# Fitting a minibinder to phytanoyl-CoA dioxygenase

The surface this binder covers runs from a loop bearing a proline and a phenylalanine, across some strands, to a helical stretch that mixes charged, polar and greasy side chains. It belongs to a phytanoyl-CoA dioxygenase from Gammaproteobacteria, and the binder is a helical miniprotein of 93 residues. All structures and binding outcomes here are computed predictions, with no experiment behind them.

The target sequence: MSTPLPAIGFNPRPRIEMLRFNAQSSCLVVDDALLDPDALRRYATARRGDFVQAPFNAYPGIELPMPLEFSARLQDFFDRHIRGSLGGRRTVKMNSRLAMVTTPSDALEPRQRICHRDSAWIDPAQAIAASVLYLFEDECLGGTSFYRPRLPEDAINRLVHDSSVMDRASFDARHPSIAQGYMGESNDYFERIGRVPARWNRMIFYDGRLFHSGEVGNARALTGDPRAGRLTLNGFFTCSRPAG

The starting binder: MSASAEHRAKVYQIAAEQLKKDFEWPELLRNIEDLSRDELRRLAREAYARRSRRGGLSEESRAAYAILISIINFADEEEFEEFKRAVAEALRR

Predicted complex (target, then binder):
């Protein structure tokens, strides 16, 4: 028998803070996001063996897709409290997954060493918003950092392309300013514009066009055990935009 | 073949096989090696739109498409031709 999905309640009176990084970029922060966040961590623990690595080295760890019923509850919270602040009109697609960062710093592939955005190729008629819920108490495991490009779009797109198709040695030779390890500060390609510390039962929401990366503060503490690891619940919300 | 070339060839082959498996590639792509970037971009966008309307697009397929678009837009000519050859080989299987 599969592990039953817990009855998850979102805080019915969320306190939502907007952290503005500059005139164009912000992140919404919701503390005490769930009524019983440990229920999700227990679910992850019971389903530990079901986590899988993302394709094409897209994530430095392992992920577990969430059932549609849970995604629907997260979507309801997003639609009610968040979507308008991020400019979305109607949520047309939603998925969510539990995730744990597990890859040691010296084993990271190029794609895992740079920040990313979720909407690089999206139809202009649509917008993507994203969310991260932190499900760990050890704040040294790190929150999320946000970035803006320092170079023209074509140079940034070349970096992202190379990170997807090149082996580590070739990538390092072409892009020597990209350090081995989890990204956490500015470099030649990106300026860090803000960061949000992790906190138990904190959920953040941001525009999918915003470059971001998990800020892994203590990579030696990474583990695939949901009780001790850097466990998050990640949501992705595809929204329609006004015609025109 | 260098370790770099082997790595790139593997990435392209995996992406090509996933594109073949999950997207409706019309007869037009049979001659992919003759297509320009603009032609391939248009066909790729059309194929993605058709597939996306059916729903249930896997993460593997989304990632493979992202690699396709990245190559179309940003690969140099040698890399672009390498990818086209990988797709053509996958389609022949």
């Amino acid at each position: 028998m599969s592990t039953p999905l817990p009855a998850i309640g979102f805080n019915p009176r969320p306190r939502i803070e907007m952290l503005r990084f500059n005139a164009q970029s912000s992140c919404l922060v919701v503390d005490d996001a769930l009524l019983d966040p440990d229920a999700l961590r227990r679910y992850a623990t019971a389903r530990r063996g079901d986590f899988v690595q993302a394709p094409f080295n897209a994530y430095p760890g392992i992920e577990l897709p969430m059932p549609l019923e849970f995604s629907a509850r997260l979507q309801d919270f997003f639609d009610r409290h968040i979507r308008g602040s991020l400019g979305g009109r109607r949520t047309v697609k939603m998925n969510s997954r539990l995730a744990m960062v597990t890859t040691p710093s010296d084993a990271l592939e190029p794609r895992q060493r740079i920040c990313h955005r979720d909407s690089a190729w999206i139809d202009p008629a649509q917008a993507i918003a994203a969310s991260v819920l932190y499900l760990f108490e050890d704040e040294c495991l790190g929150g999320t950092s946000f970035y803006r490009p320092r170079l023209p779009e074509d140079a940034i797109n070349r970096l992202v392309h190379d990170s997807s198709v090149m082996d580590r040695a070739s990538f390092d030779a072409r892009h020597p300013s990209i350090a081995q390890g989890y990204m956490g500060e500015s470099n030649d390609y990106f300026e860090r514009i803000g960061r949000v510390p992790a906190r138990w039962n904190r959920m953040i929401f941001y525009d999918g066009r915003l470059f971001h990366s998990g800020e892994v503060g203590n990579a030696r503490a990474l583990t695939g055990d949901p009780r001790a690891g850097r466990l998050t619940l990640n949501g992705f919300f595809t929204c329609s935009r006004p015609a025109g | 073949m260098s370790a770099s070339a082997e790595h790139r060839a593997k990435v392209y082959q995996i992406a090509a096989e996933q594109l073949k498996k999950d997207f409706e590639w019309p007869e037009l792509l049979r001659n992919i090696e003759d297509l320009s970037r603009d032609e391939l971009r248009r066909l790729a966008r059309e194929a993605y739109a058709r597939r996306s309307r059916r729903g249930g697009l896997s993460e593997e397929s989304r990632a493979a498409y992202a690699i396709l678009i990245s190559i179309i837009n940003f690969a140099d000519e040698e890399e672009f031709e390498e990818f086209k050859r990988a797709v053509a080989e996958a389609l022949r299987r």

Each trial makes one mutation in the reference, meaning the best binder so far, and is judged against it.

## The helical stretch and the phenylalanine loop

Will His7Ser let the binder engage the target more strongly? No, it is predicted to bind less strongly. His7, in the binder's first helix, rests against the target's Met166 and Asp167. The shorter serine reaches only Asp167, which suggests that the methionine contact is worth having.

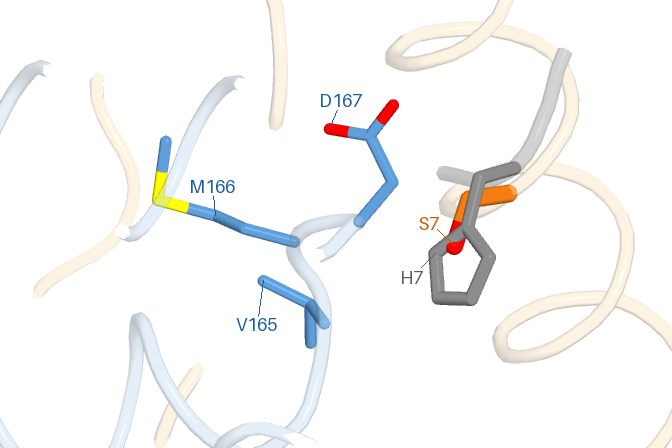
His7Ser beside target Val165, Met166 and Asp167, with the old side chain gray, the new one orange and target residues blue. Only one of the repeated predictions is pictured each time, with dashes for its possible hydrogen bonds; the discussion ignores those that don't recur across predictions.

True or false: Phe74Trp weakens the binder? False; predicted binding barely shifts. From a binder loop, Phe74 touches the target's Asn157 and His161 and makes a backbone hydrogen bond with Arg158. Tryptophan keeps all this and also reaches target Asp154, to no clear benefit, so phenylalanine stays.

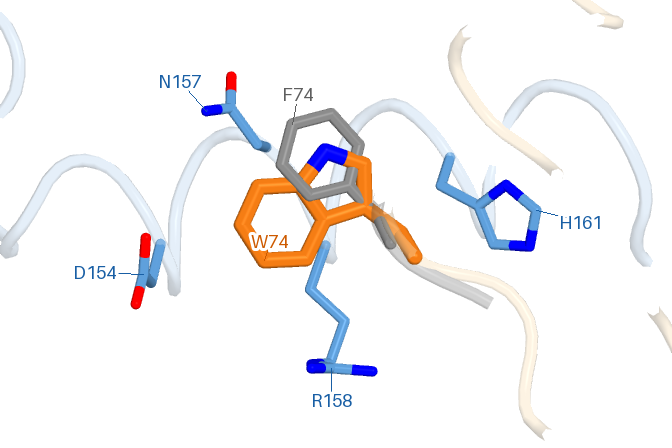
Phe74Trp with target Asp154, Asn157, Arg158 and His161.

In which direction does Ile14Ala shift affinity? Upward, by prediction, and the mutant becomes the reference. Both side chains meet the target's Phe56 from the first helix, while elsewhere binder Tyr65 gains contact with target Trp121. Perhaps the smaller residue lets the binder settle more comfortably around the Phe56 ring.

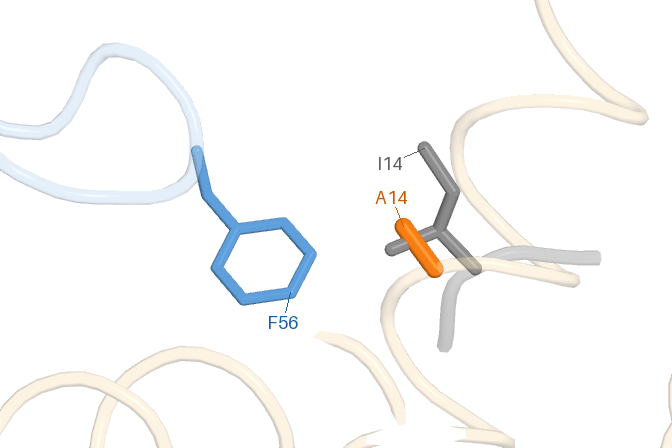
Ile14Ala next to target Phe56.

Does His7Arg leave binding better or worse than in the reference? Worse, in the model. Arginine keeps histidine's partners and adds a salt bridge to target Glu109, contact with Val165 and a hydrogen bond to the Met166 backbone. However, binder Glu59 and Ile71 stop packing against target Arg97 and His161, respectively. Accommodating the long side chain may cost more elsewhere than it earns locally.

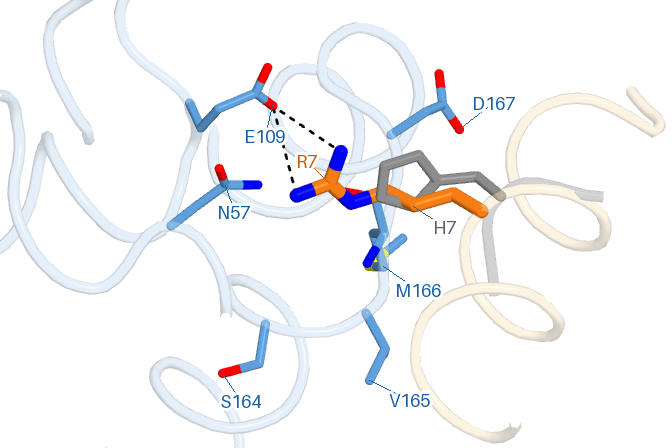
His7Arg among target residues including Glu109, Val165, Met166 and Asp167.

Does His7Asp reduce the binder's affinity? Yes, predicted affinity falls sharply, and the binder can no longer be placed reliably. There are no new contacts to interpret, but a short acid could plausibly lose the Met166 packing while repelling the target's Asp167. Histidine stays.

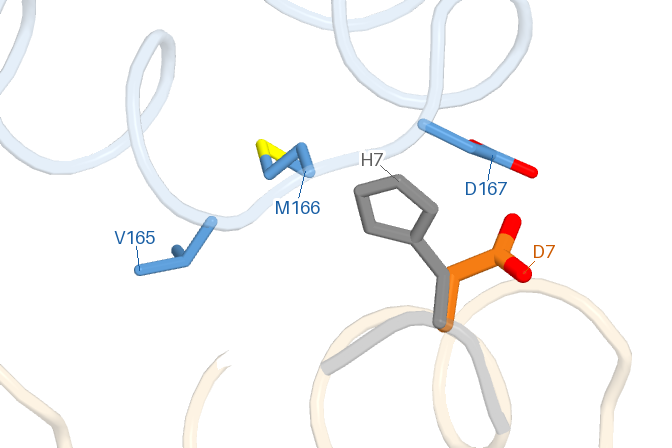
His7Asp with target Val165, Met166 and Asp167.

Is Phe74Asp affinity-enhancing, affinity-reducing or neutral? It is computed to be neutral and is not kept. Aspartate preserves the contacts with target Asn157, Arg158 and His161, so the ring appears dispensable in this reference. Binder Glu79 also ends up near another negative charge, the target's Asp162.

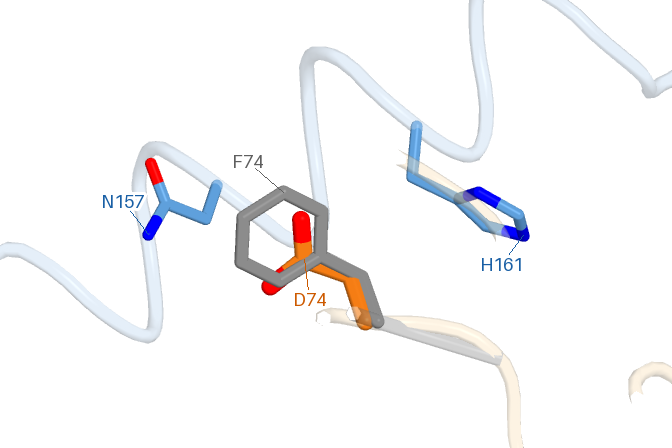
Phe74Asp beside target Asn157 and His161.

Will Glu60Leu give the binder a stronger hold? No, the predicted hold is about the same, and glutamate stays. In the binder's fourth helix, Glu60 lies against target Pro55. Leucine reaches Phe56 too, a natural partner for a greasy side chain, but binder Glu59 loses its packing against target Arg97, and the two effects may cancel.

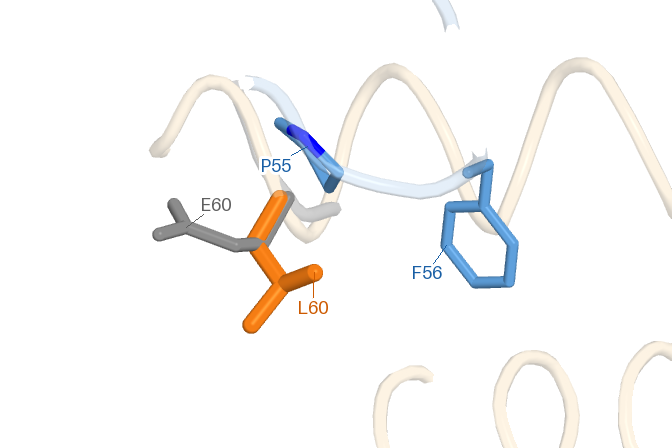
Glu60Leu with target Pro55 and Phe56.

## The binder's loops and the helix between them

True or false: Ala75Asp makes this a weaker binder? False; modelled binding hardly moves, and the reference stands. Alanine grazes target Arg158 and His161, whereas aspartate grazes Asp154. Elsewhere, gains and losses seem to balance. Binder Arg8 picks up target Val165 and binder Tyr12 picks up His161, while the losses include the hydrogen bond from binder Ser4 to target Asp167.

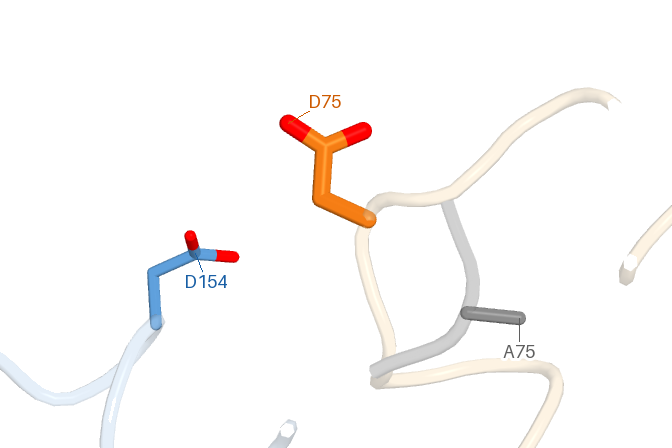
Ala75Asp near target Asp154, with the old binder laid onto the new pose.

Which way does Gly56Arg move affinity? Upward; affinity is expected to rise, and the mutation is carried forward. The loop glycine has no consistent partner on the target. Arginine reaches a target strand, lying against Asn95 and hydrogen bonding to the Met94 backbone. This extra foothold probably accounts for the gain.

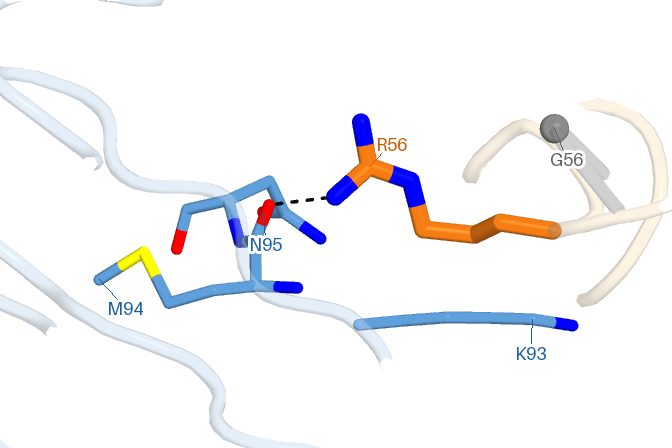
Gly56Arg with target Lys93, Met94 and Asn95, the old binder superimposed on the new pose.

With Arg56 in the binder, does Phe74Asp leave binding better or worse? Worse this time, according to the prediction. Aspartate again keeps phenylalanine's contacts with target Asn157, Arg158 and His161, so these do not explain the drop. A mutation that is neutral in one reference need not be neutral in another.

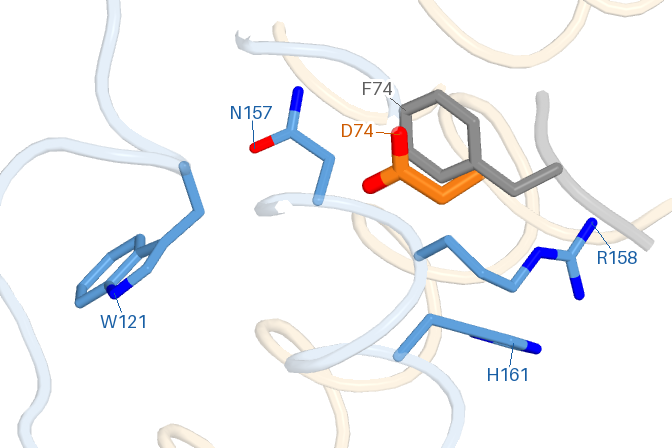
Phe74Asp among target Trp121, Asn157, Arg158 and His161.

Does Ala64Tyr lower affinity for the target? Yes, the predicted loss is large. Ala64, in the binder's fourth helix, sits against target Phe56, and the tyrosine variant yields no trustworthy bound structure. The likely reading is that a space suited to a methyl group cannot take an aromatic ring.

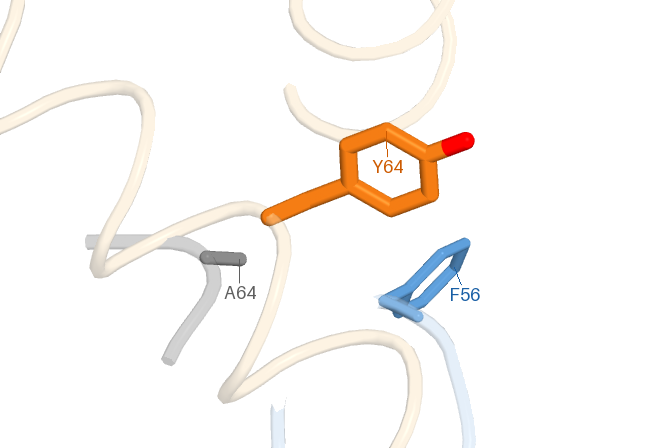
Ala64Tyr next to target Phe56.

How should Phe74Asn be classed: enhancing, reducing or neutral? It enhances predicted affinity and joins the reference. Asparagine still touches target Asn157 and His161 but gives up the backbone hydrogen bond with Arg158, so the contacts offer no obvious reason. A compact, uncharged amide may suit this polar patch better than a ring or an acid does.

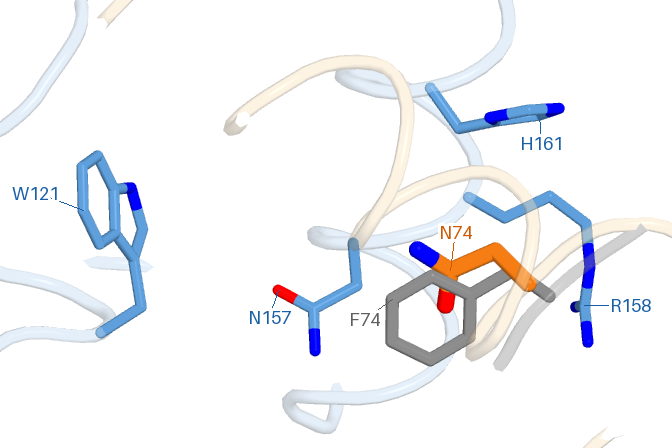
Phe74Asn among target Trp121, Asn157, Arg158 and His161.

## Around the target's His161 and Val165

Will Glu79Leu help the binder engage more strongly? No, it is predicted to bind far less strongly. Either residue, in the binder's fifth helix, only brushes target His161. Elsewhere, binder Asp76 gains a salt bridge to target Arg158, but the binder loses Asn74's packing against His161, Tyr48's against target Trp121, and the Ser4 hydrogen bond to Asp167. The damage may be indirect, through a change in how the binder sits.

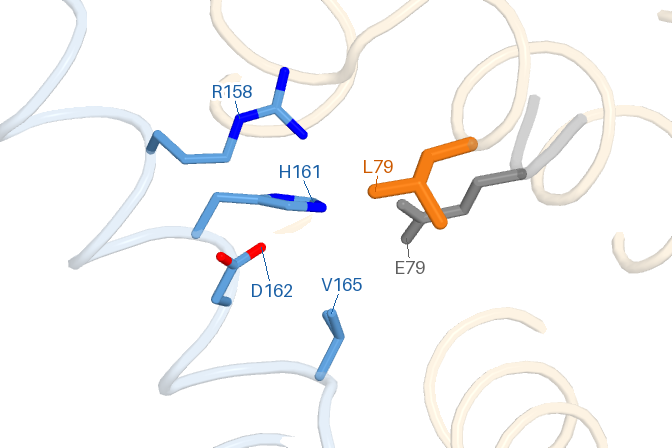
Glu79Leu with target Arg158, His161, Asp162 and Val165.

True or false: Arg8Ile weakens binding? True, and by a wide margin in the model. Arg8, in the binder's first helix, skims target Val165, and isoleucine skims both Val165 and Met166. The Ser4 hydrogen bond to target Asp167 disappears, but it also does so in the neutral Ala75Asp trial, leaving a drop this large unexplained.

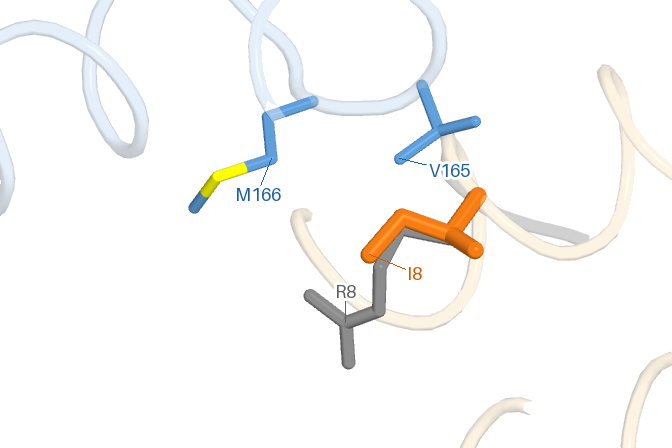
Arg8Ile beside target Val165 and Met166.

## Along the fourth helix and into the loop

In which direction does Glu59Asp push affinity? In neither; predicted affinity is about unchanged, so glutamate stays. Both acids form a salt bridge with target Arg97, which probably explains the tie. Aspartate also touches target Pro55, but sits close to the negative charge of target Glu63.

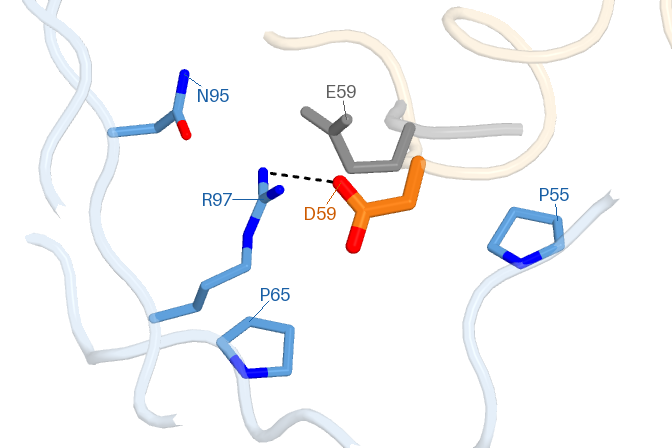
Glu59Asp with target Pro55, Pro65, Asn95 and Arg97.

Is binding better or worse with Tyr65Leu? Neither; computed binding looks about equal, and tyrosine is retained. Both residues lean on target Trp121, and binder Tyr48 gains a contact with target Ile122. Hydrophobic surface seems to be enough here, aromatic or not.

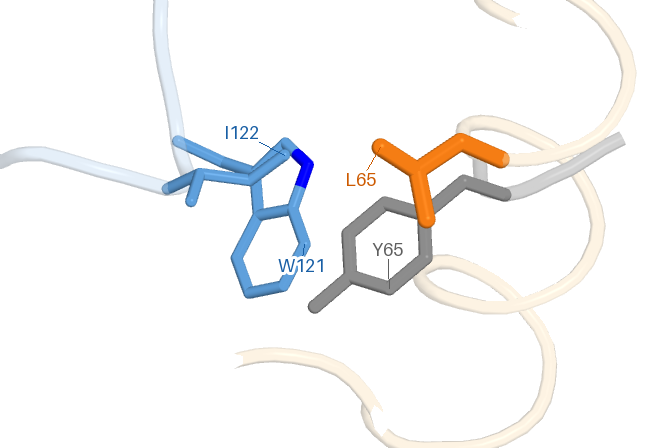
Tyr65Leu beside target Trp121 and Ile122.

Does Ala75Pro reduce affinity? No, it raises predicted affinity and is kept. Where alanine only grazes target His161, proline nestles against Asp154 and Arg158, and its ring may also stiffen the binder's loop. Binder Arg8, Tyr12 and Arg45 gain interactions with target Val165, His161 and Pro124, respectively. In exchange, binder Ala15 leaves Phe56, and binder Ser4 and Ser70 lose their hydrogen bonds to Asp167 and His161.

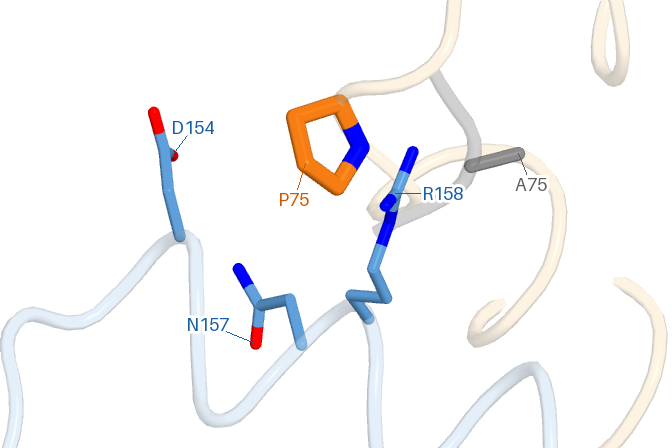
Ala75Pro with target Asp154, Asn157 and Arg158, the old binder overlaid on the new pose.

## The whole interface

The best design carries Ile14Ala/Gly56Arg/Phe74Asn/Ala75Pro. It is predicted to bind far better than the start, and its interface is modelled with confidence.

Its sequence: MSASAEHRAKVYQAAAEQLKKDFEWPELLRNIEDLSRDELRRLAREAYARRSRRGRLSEESRAAYAILISIINNPDEEEFEEFKRAVAEALRR

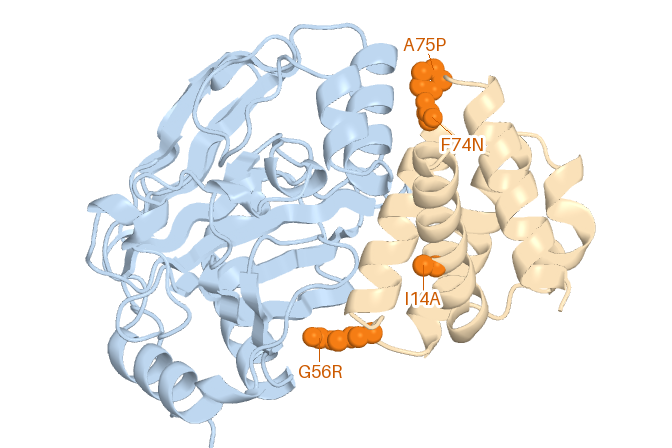
The final complex, with the target pale blue, the binder pale orange and side chains that differ from the start as orange spheres.

What does this target want from a binder? Around its Phe56, the predictions favor small side chains, with alanine at binder positions 14 and 64. Its strands suit an arginine at 56 that reaches the Met94 backbone, and its Arg97 pairs with either acid at 59. Its Trp121 accepts tyrosine or leucine at 65. Along its helical stretch and the adjoining loop, the predictions favor a neutral amide at 74 beside His161, proline at 75 against Asp154 and Arg158, and histidine at 7 against Met166 and Asp167.

They argue most strongly against a bulky ring at binder position 64, an acid at 7, and greasy replacements for Arg8 or Glu79, even though those two can look marginal from their contacts. Extra contacts alone are a poor guide: arginine at 7, leucine at 60 and tryptophan at 74 each touch more of the target without improving predicted binding.